User: What is the target, and where does the binder sit?

Expert: It is a pyridoxamine 5'-phosphate oxidase family protein from Thermodesulfobacteriota, possibly a single domain of it. The site is a mostly helical patch with both hydrophobic and charged side chains, met by helices 3 and 4 of a 78-residue minibinder. Every structure and binding outcome here is computed, not measured.

User: Here is the target: MLEKMKDIVKSNDLCVLATVSEGKPHCSLMSYISDEAGHEIYLITHKQTKKYANLMENPTVSLLIDTRESEKGHRRVYIKALTVSGEFQTIRDPVKQELIRTKFLKRHPHLMDFLKDPGAEIFCIRIKSFQLLDGVKDAFYETID

And the starting binder, our first incumbent: GSSREEFLAVAKEIAKYLTDPEDAKRAEELAKEFPPEDPSFVEALKRLVEIIKSLDETDRALLAQNALFALERRLRRR

Computed backbone of the complex, before any changes:
């Protein structure tokens, strides 16, 4: 089950990121990439956003990754929804930053102007645990670390 | 001094792997800028060039393109 959840992370590229500050949640639709192991999720945002301010105050996050696009035209019972619990981390190594930006450009070529913007920041979510909802009734839970 | 010369050399290495001639010209033009305030930036670019050399043709060009973006971002911070 854990490998299936990691495969969902690695095979998708769009998520909803949930961040919190002072008990107030905020949701954002975001493009992402992952590492090869399916342990880390990388995202990009402007530093002047509510989500970035929330992350600096509270690194605990949740992400939703779902298969609604790949199941388009099928019954909704086939949609899988993966909730990812994790922690925000900055990426301090400039070489790692550029490798991640290159992976972003390869997967999301439409984000080229965003990747060039000096006000944009790449960040990491270190995955702690998963919950998979497979259809209506099936729920599965796994922990990393 | 020597950090300006190192920066120019690194930019010329990056330019070798850029597929668009205008991007290669821009990399060399940007390298005429004063060396970065943080010498570790030049060292990071050198490490990046070594990785570029180890990649296949497609990934090499993409990483070189992103190295040019890093040079452009460096100048805009100033």
């Amino acid at each position: 089950m854990l490998e299936k959840m990691k495969d969902i992370v690695k095979s998708n590229d769009l998520c909803v990121l949930a961040t919190v500050s002072e008990g107030k949640p905020h949701c954002s639709l975001m493009s992402y990439i992952s590492d090869e192991a399916g342990h880390e999720i990388y995202l990009i945002t402007h530093k002047q956003t509510k989500k970035y301010a929330n992350l600096m105050e509270n690194p605990t996050v949740s992400l939703l990754i779902d298969t609604r696009e790949s199941e388009k035209g099928h019954r909704r019972v086939y949609i899988k929804a993966l909730t990812v619990s994790g922690e925000f981390q900055t990426i301090r190594d400039p070489v790692k930053q550029e490798l991640i930006r290159t992976k972003f450009l390869k997967r999301h070529p439409h984000l080229m102007d965003f990747l060039k913007d000096p006000g944009a920041e790449i960040f990491c979510i270190r995955i702690k645990s998963f919950q998979l909802l497979d259809g209506v009734k099936d729920a599965f839970y796994e922990t990393i670390d | 001094g020597s950090s300006r010369e190192e920066f120019l050399a690194v930019a010329k290495e990056i330019a070798k792997y850029l597929t668009d001639p205008e991007d290669a010209k821009r990399a060399e033009e940007l390298a005429k800028e004063f060396p970065p305030e943080d010498p570790s930036f030049v060292e990071a670019l050198k490490r990046l060039v070594e990785i570029i050399k180890s990649l296949d043709e497609t990934d090499r060009a993409l990483l070189a393109q992103n190295a040019l973006f890093a040079l452009e971002r460096r100048l805009r911070r100033r």

Is the I51E mutant worth pursuing for binding?

Expert: No, it is predicted to bind worse. Binder Ile51, in helix 3, rests against target Leu99. Glutamate keeps that contact, and binder Leu63 gains one with target Glu98, but a charge probably suits leucine's greasy surface poorly.

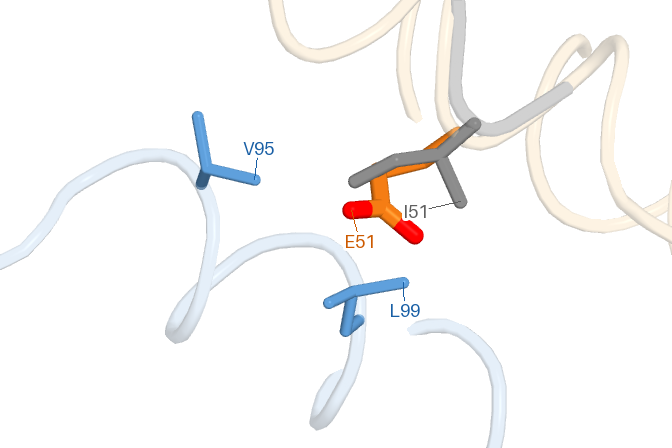
I51E near target Val95 and Leu99, with the old side chain gray, the new one orange and target residues blue. Only one of the repeated predictions is pictured each time, with dashes for its possible hydrogen bonds; a bond that most other predictions lack is treated as absent in the text.

User: Tell me plainly whether L48A, L62I and Q65N together help or harm.

Expert: They harm predicted binding badly. In the incumbent, Leu48 lies against target Val95 and Glu98, Leu62 in helix 4 meets target Leu105 and Lys106, and Gln65 grazes that same leucine. The mutant has no reliable docking, so blame can't be apportioned.

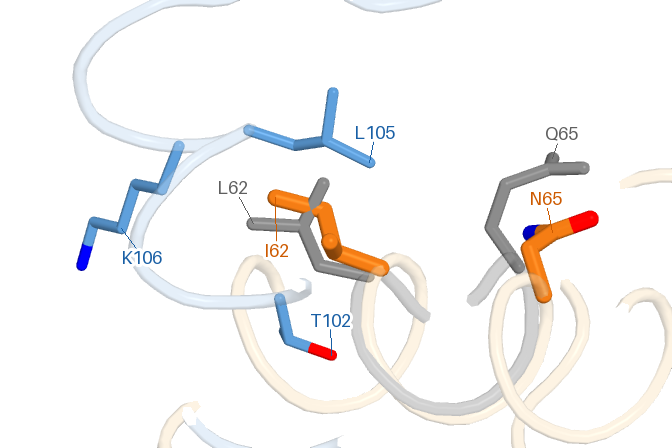
L62I and Q65N near target Thr102, Leu105 and Lys106.

User: Tag N66Y with E72W as better, worse or tie.

Expert: Worse, by a wide predicted margin. Binder Asn66 touches target Arg101, while binder Glu72 only skims target Lys116. Two bulky rings may crowd helix 4's interface, but the mutant's placement is too uncertain to tell.

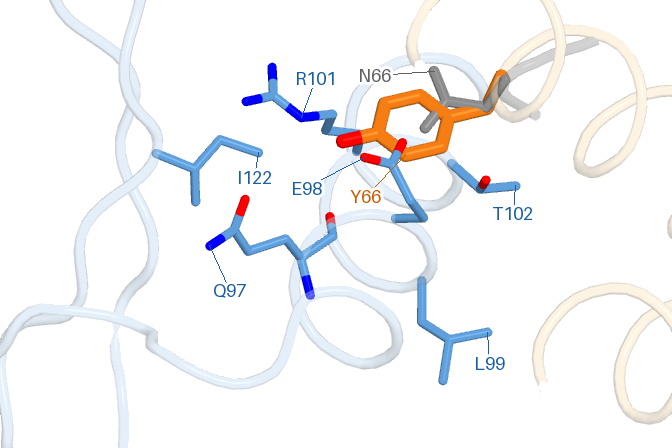
N66Y overlaid on the earlier pose, near target Glu98, Arg101 and Thr102.

User: I'm thinking about F69L. Worth it?

Expert: Probably not; binding is predicted to fall sharply, with no dependable complex. Binder Phe69 lies against target Met112 and Lys116. Leucine is hydrophobic too, so the ring's reach or flat face seems to matter.

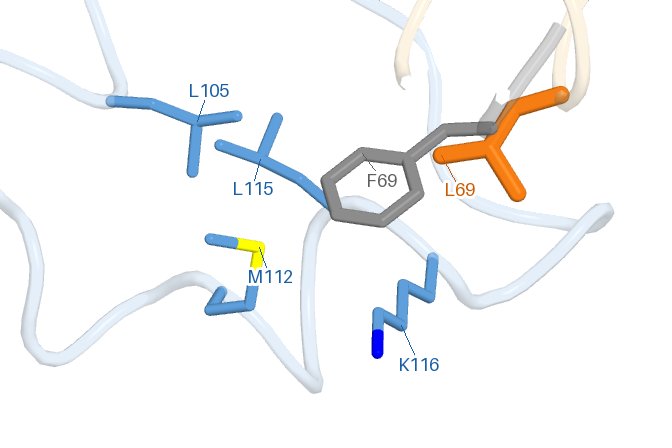
F69L near target Leu105, Met112, Leu115 and Lys116.

User: Does combining A44G, E72F and R73K reduce binding?

Expert: Yes, greatly, in the prediction, and the docking becomes uncertain. Binder Ala44 touches target Pro94, and position 72 is peripheral. Binder Arg73 forms a salt bridge with target Glu98, hydrogen-bonds to Leu115's backbone and contacts Arg101, Lys116 and Pro118. Lysine may not reproduce that network, though glycine could also loosen helix 3.

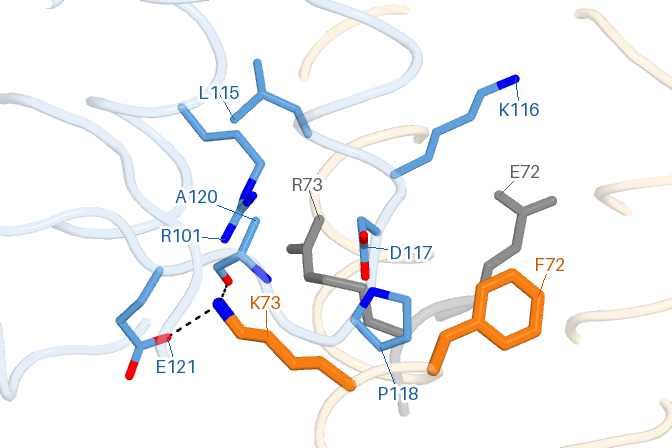
R73K and E72F near target Arg101, Leu115, Lys116 and Pro118.

User: Is D59Q with E72S worth pursuing?

Expert: No, predicted binding is far worse, with no trustworthy pose. Binder Asp59 forms a salt bridge with target Lys106, which neutral glutamine cannot do. E72S removes another negative charge near target Lys116, so either loss might contribute.

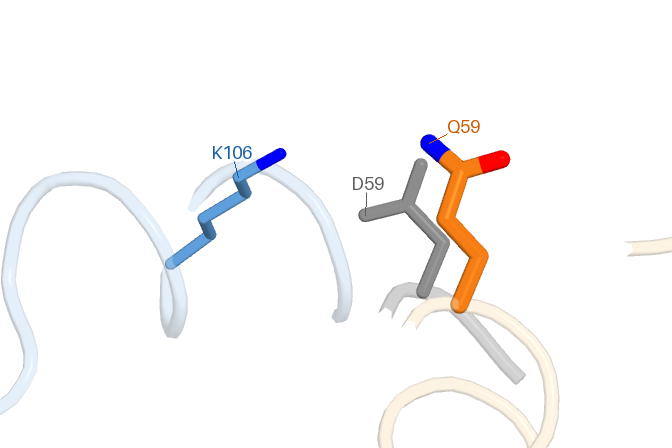
D59Q beside target Lys106.

User: Do R47Q and F69N together help or harm?

Expert: They harm it heavily, by prediction, and no convincing complex emerges. Binder Arg47 pairs with target Asp93 and leans on Val95. The mutant gives up that ion pair and the ring against target Met112, either a plausible cause.

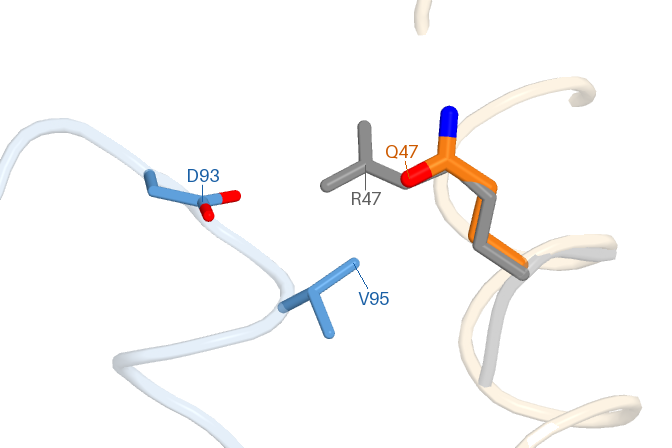
R47Q overlaid on the earlier pose, near target Asp93 and Val95.

User: Better, worse or tie for N66R, F69T and R73A together?

Expert: Much worse, as modelled, with the binder's placement unresolved. The mutant loses the ring at 69 and the salt bridge to target Glu98, and puts a positive charge where binder Asn66 meets target Arg101. Their effects can't be separated.

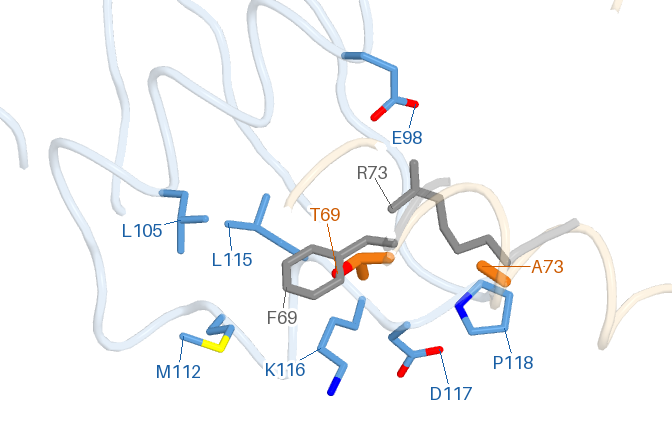
R73A and F69T overlaid on the earlier pose, near target Glu98, Met112 and Lys116.

User: I'm considering N66P, F69W and A70V. Worth it?

Expert: Probably not; a steep drop is expected, and no firm pose appears. These helix 4 positions face target Arg101, Met112 and Glu98, respectively. Proline tends to break helices, making it a suspect, but the two larger side chains aren't tested separately here.

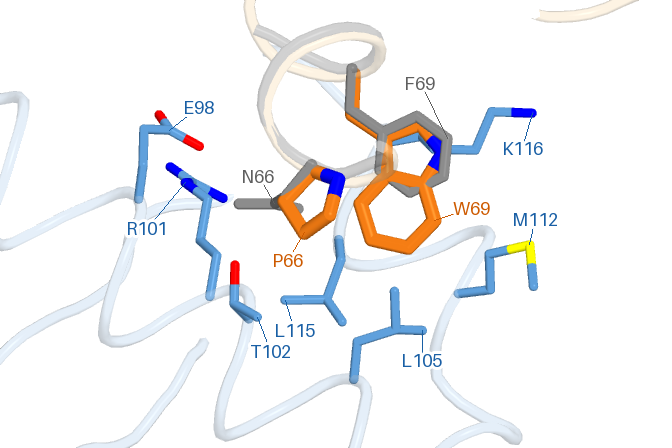
N66P and F69W overlaid on the earlier pose, near target Glu98, Arg101 and Met112.

User: Does F69Y reduce binding?

Expert: Yes, it reduces predicted binding. Tyrosine keeps phenylalanine's contact with target Lys116 but loses Met112. Its polar hydroxyl may fit poorly against that hydrophobic surface.

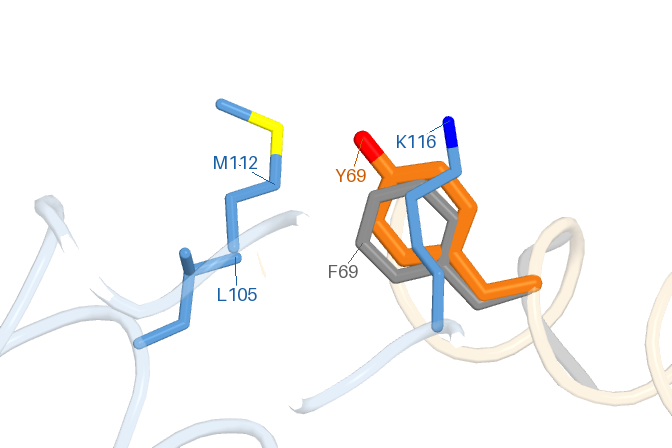
F69Y near target Leu105, Met112 and Lys116.

User: Is Q65L worth pursuing?

Expert: Yes, it is predicted to bind better and becomes the incumbent. Like the glutamine, binder Leu65 only brushes target Leu105, while binder Arg73 gains contact with target Asp117. The contacts explain little; leucine may favor the helix or suit its nonpolar neighbor.

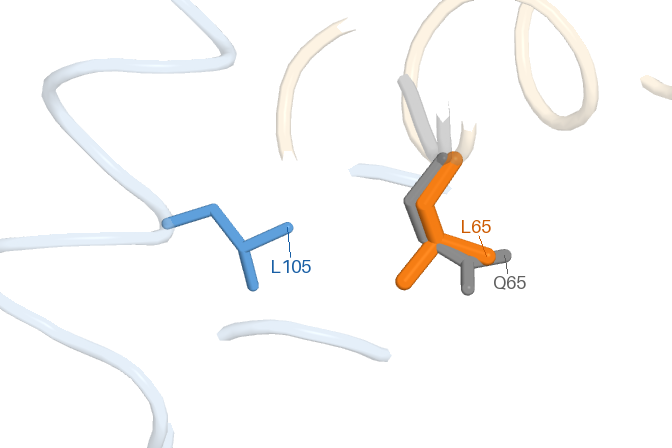
Q65L beside target Leu105.

User: Plainly, does L65E with F69V help or harm?

Expert: It harms predicted binding severely, leaving no credible docking. It puts a charge near target Leu105 and removes the ring against target Met112 and Lys116. That echoes F69L, though the glutamate may contribute.

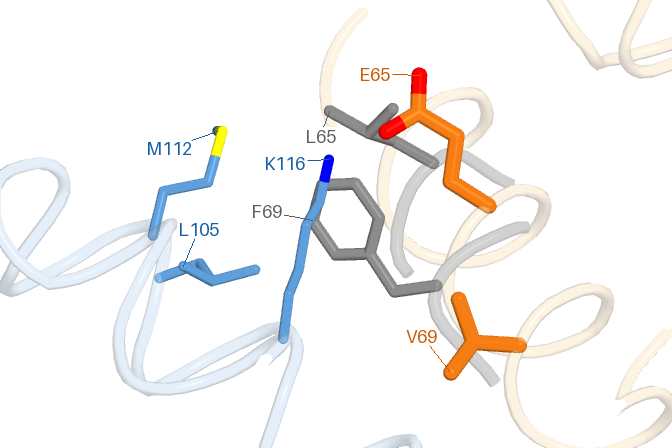
F69V and L65E near target Leu105, Met112 and Lys116.

User: Tag A44M, N66V and R78Q together: better, worse or tie.

Expert: Better, by prediction, and all three carry forward. Binder Met44 keeps target Pro94 and also reaches Val95. In the outgoing incumbent, Asn66 touches target Arg101 and hydrogen-bonds to Glu98 and its backbone; valine trades those bonds for packing against Glu98, Arg101 and Thr102. Binder position 78, in a loop, has no lasting contact either way. Added nonpolar packing may explain the gain, but no substitution is isolated.

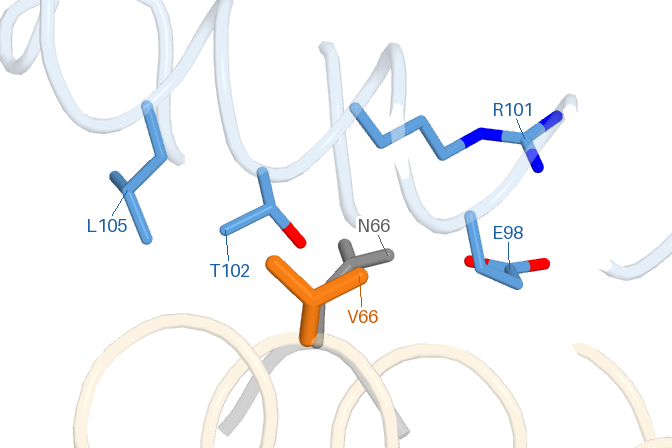
N66V near target Glu98, Arg101, Thr102 and Leu105.

User: How about L8R with F69W? Worth it?

Expert: Probably, yes. A gain is predicted, making this the incumbent. Binder Trp69 keeps target Met112 and Lys116 and adds Arg101, Leu105 and Leu115. Binder Arg73 gives up its packing against target Arg101 and Lys116 and its bond to Leu115's backbone. Binder position 8, in helix 1, makes no steady target contact, so the broader ring is the likelier cause, though unproven. The earlier drop with F69W may therefore reflect the substitutions accompanying it.

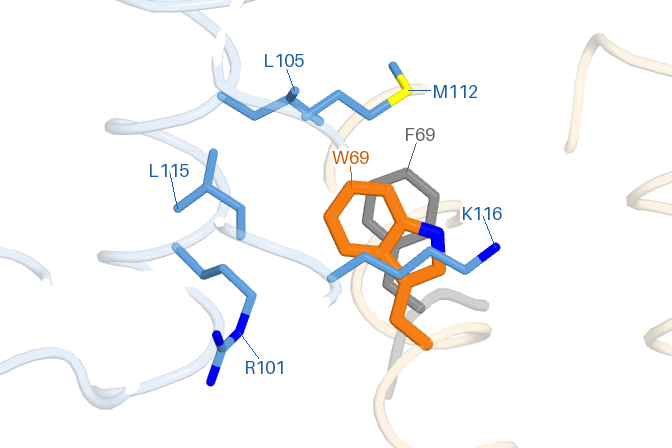
F69W near target Arg101, Leu105, Met112, Leu115 and Lys116.

User: Does L62V with R73I reduce binding?

Expert: Yes, the predicted loss is large. Binder Val62 retains target Leu105 and Lys106 and adds Thr102. Binder Ile73 loses the salt bridge to target Glu98 and the Pro118 contact, merely grazing Lys116. That looks the costlier change, although valine is also a poorer helix former than leucine.

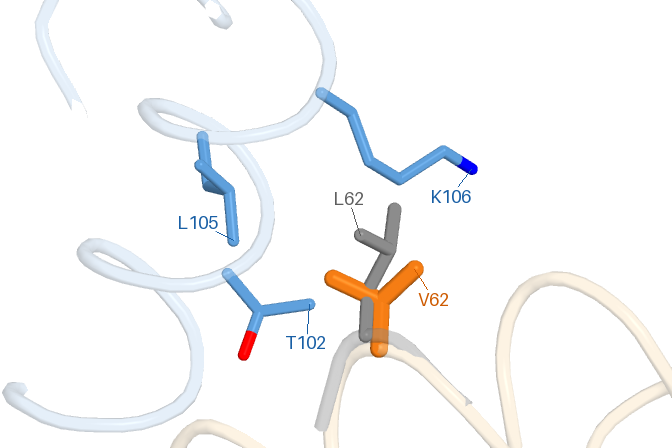
L62V near target Thr102, Leu105 and Lys106.

User: Is L48Y worth pursuing?

Expert: No, it is expected to bind far worse and has no reliable pose. Binder Leu48 nestles against target Val95 and Glu98, where a rigid, hydroxyl-tipped ring probably doesn't fit.

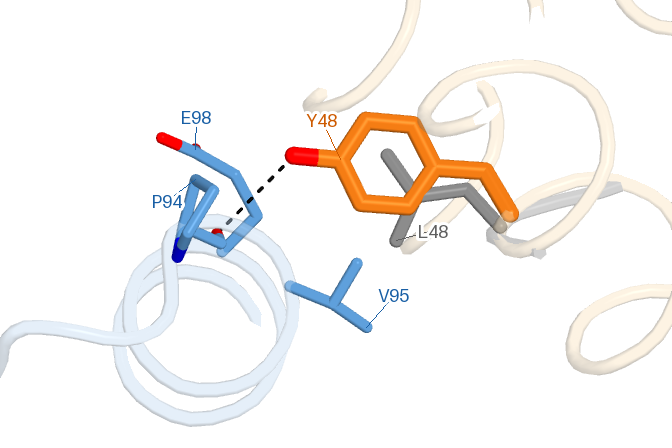
L48Y near target Pro94, Val95 and Glu98.

User: Do M44Y, S54E and V66M together help or harm?

Expert: They harm predicted binding greatly. Binder Tyr44 adds target Glu98 to methionine's contacts, binder Met66 keeps valine's partners, and position 54 still has no steady partner. Nearby, binder Leu63 swaps target Thr102 for Glu98, binder Leu62 picks up Thr102, and binder Trp69 loses target Leu105. Bulkier side chains may shift the fit, but the contacts don't clearly explain so large a drop.

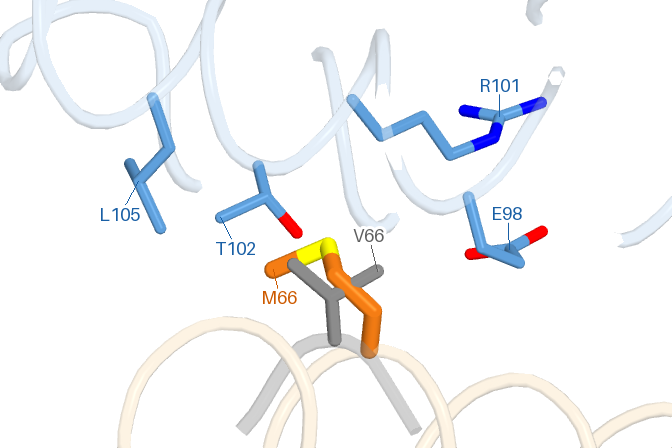
V66M near target Glu98, Arg101, Thr102 and Leu105.

User: Tag L62Y: better, worse or tie.

Expert: A predicted tie, so the incumbent stays. Tyrosine lies against target Leu105 and Lys106 just as leucine does, suggesting room for a ring but no benefit.

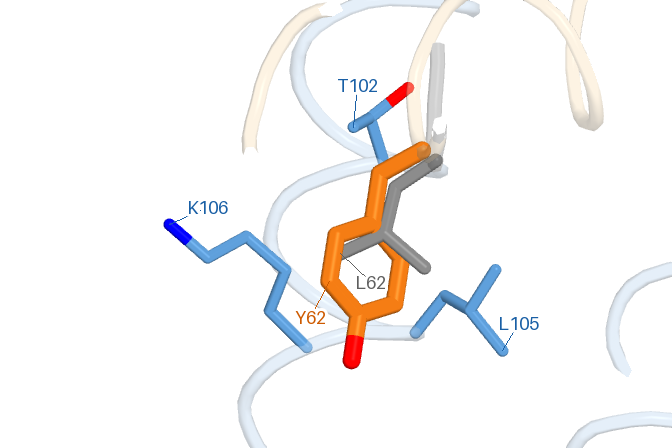
L62Y near target Thr102, Leu105 and Lys106.

User: Which design is best overall?

Expert: The incumbent, carrying L8R, A44M, Q65L, N66V, F69W and R78Q. It is predicted to bind far better than the start, with a confidently modelled interface.

Its sequence is: GSSREEFRAVAKEIAKYLTDPEDAKRAEELAKEFPPEDPSFVEMLKRLVEIIKSLDETDRALLALVALWALERRLRRQ

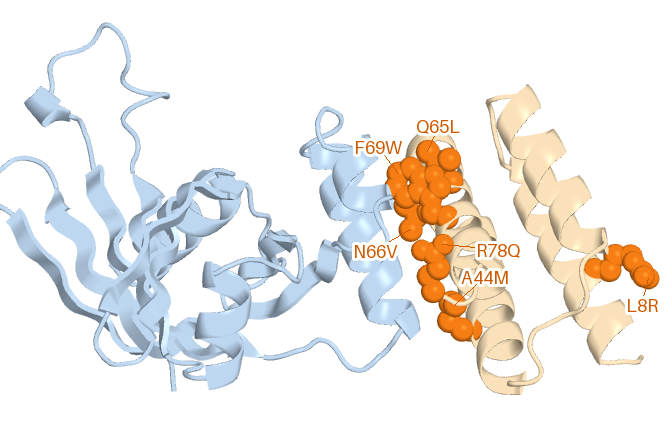
The final complex, target pale blue and binder pale orange, with side chains that differ from the start as orange spheres.

User: So what does this target want from a binder?

Expert: The predictions favor nonpolar packing supported by complementary charges. On binder helix 3, Met44, Leu48 and Ile51 cover target Pro94, Val95 and Leu99. On binder helix 4, Leu63 and a compact Val66 meet target Thr102, leucine or tyrosine serves at 62, and leucine beats glutamine at 65. Position 69 favors a broad, largely nonpolar ring, with tryptophan spanning target Leu105, Met112 and Leu115 in the best design.

They also favor keeping binder Arg47, Asp59 and Arg73 opposite target Asp93, Lys106 and Glu98, although those binder residues change only alongside others. The clearest things to avoid are glutamate at 51, tyrosine at 48, and leucine or tyrosine at 69. Smaller side chains at 69, and proline or bulky residues at 66, also look unfavorable, on evidence from combined substitutions.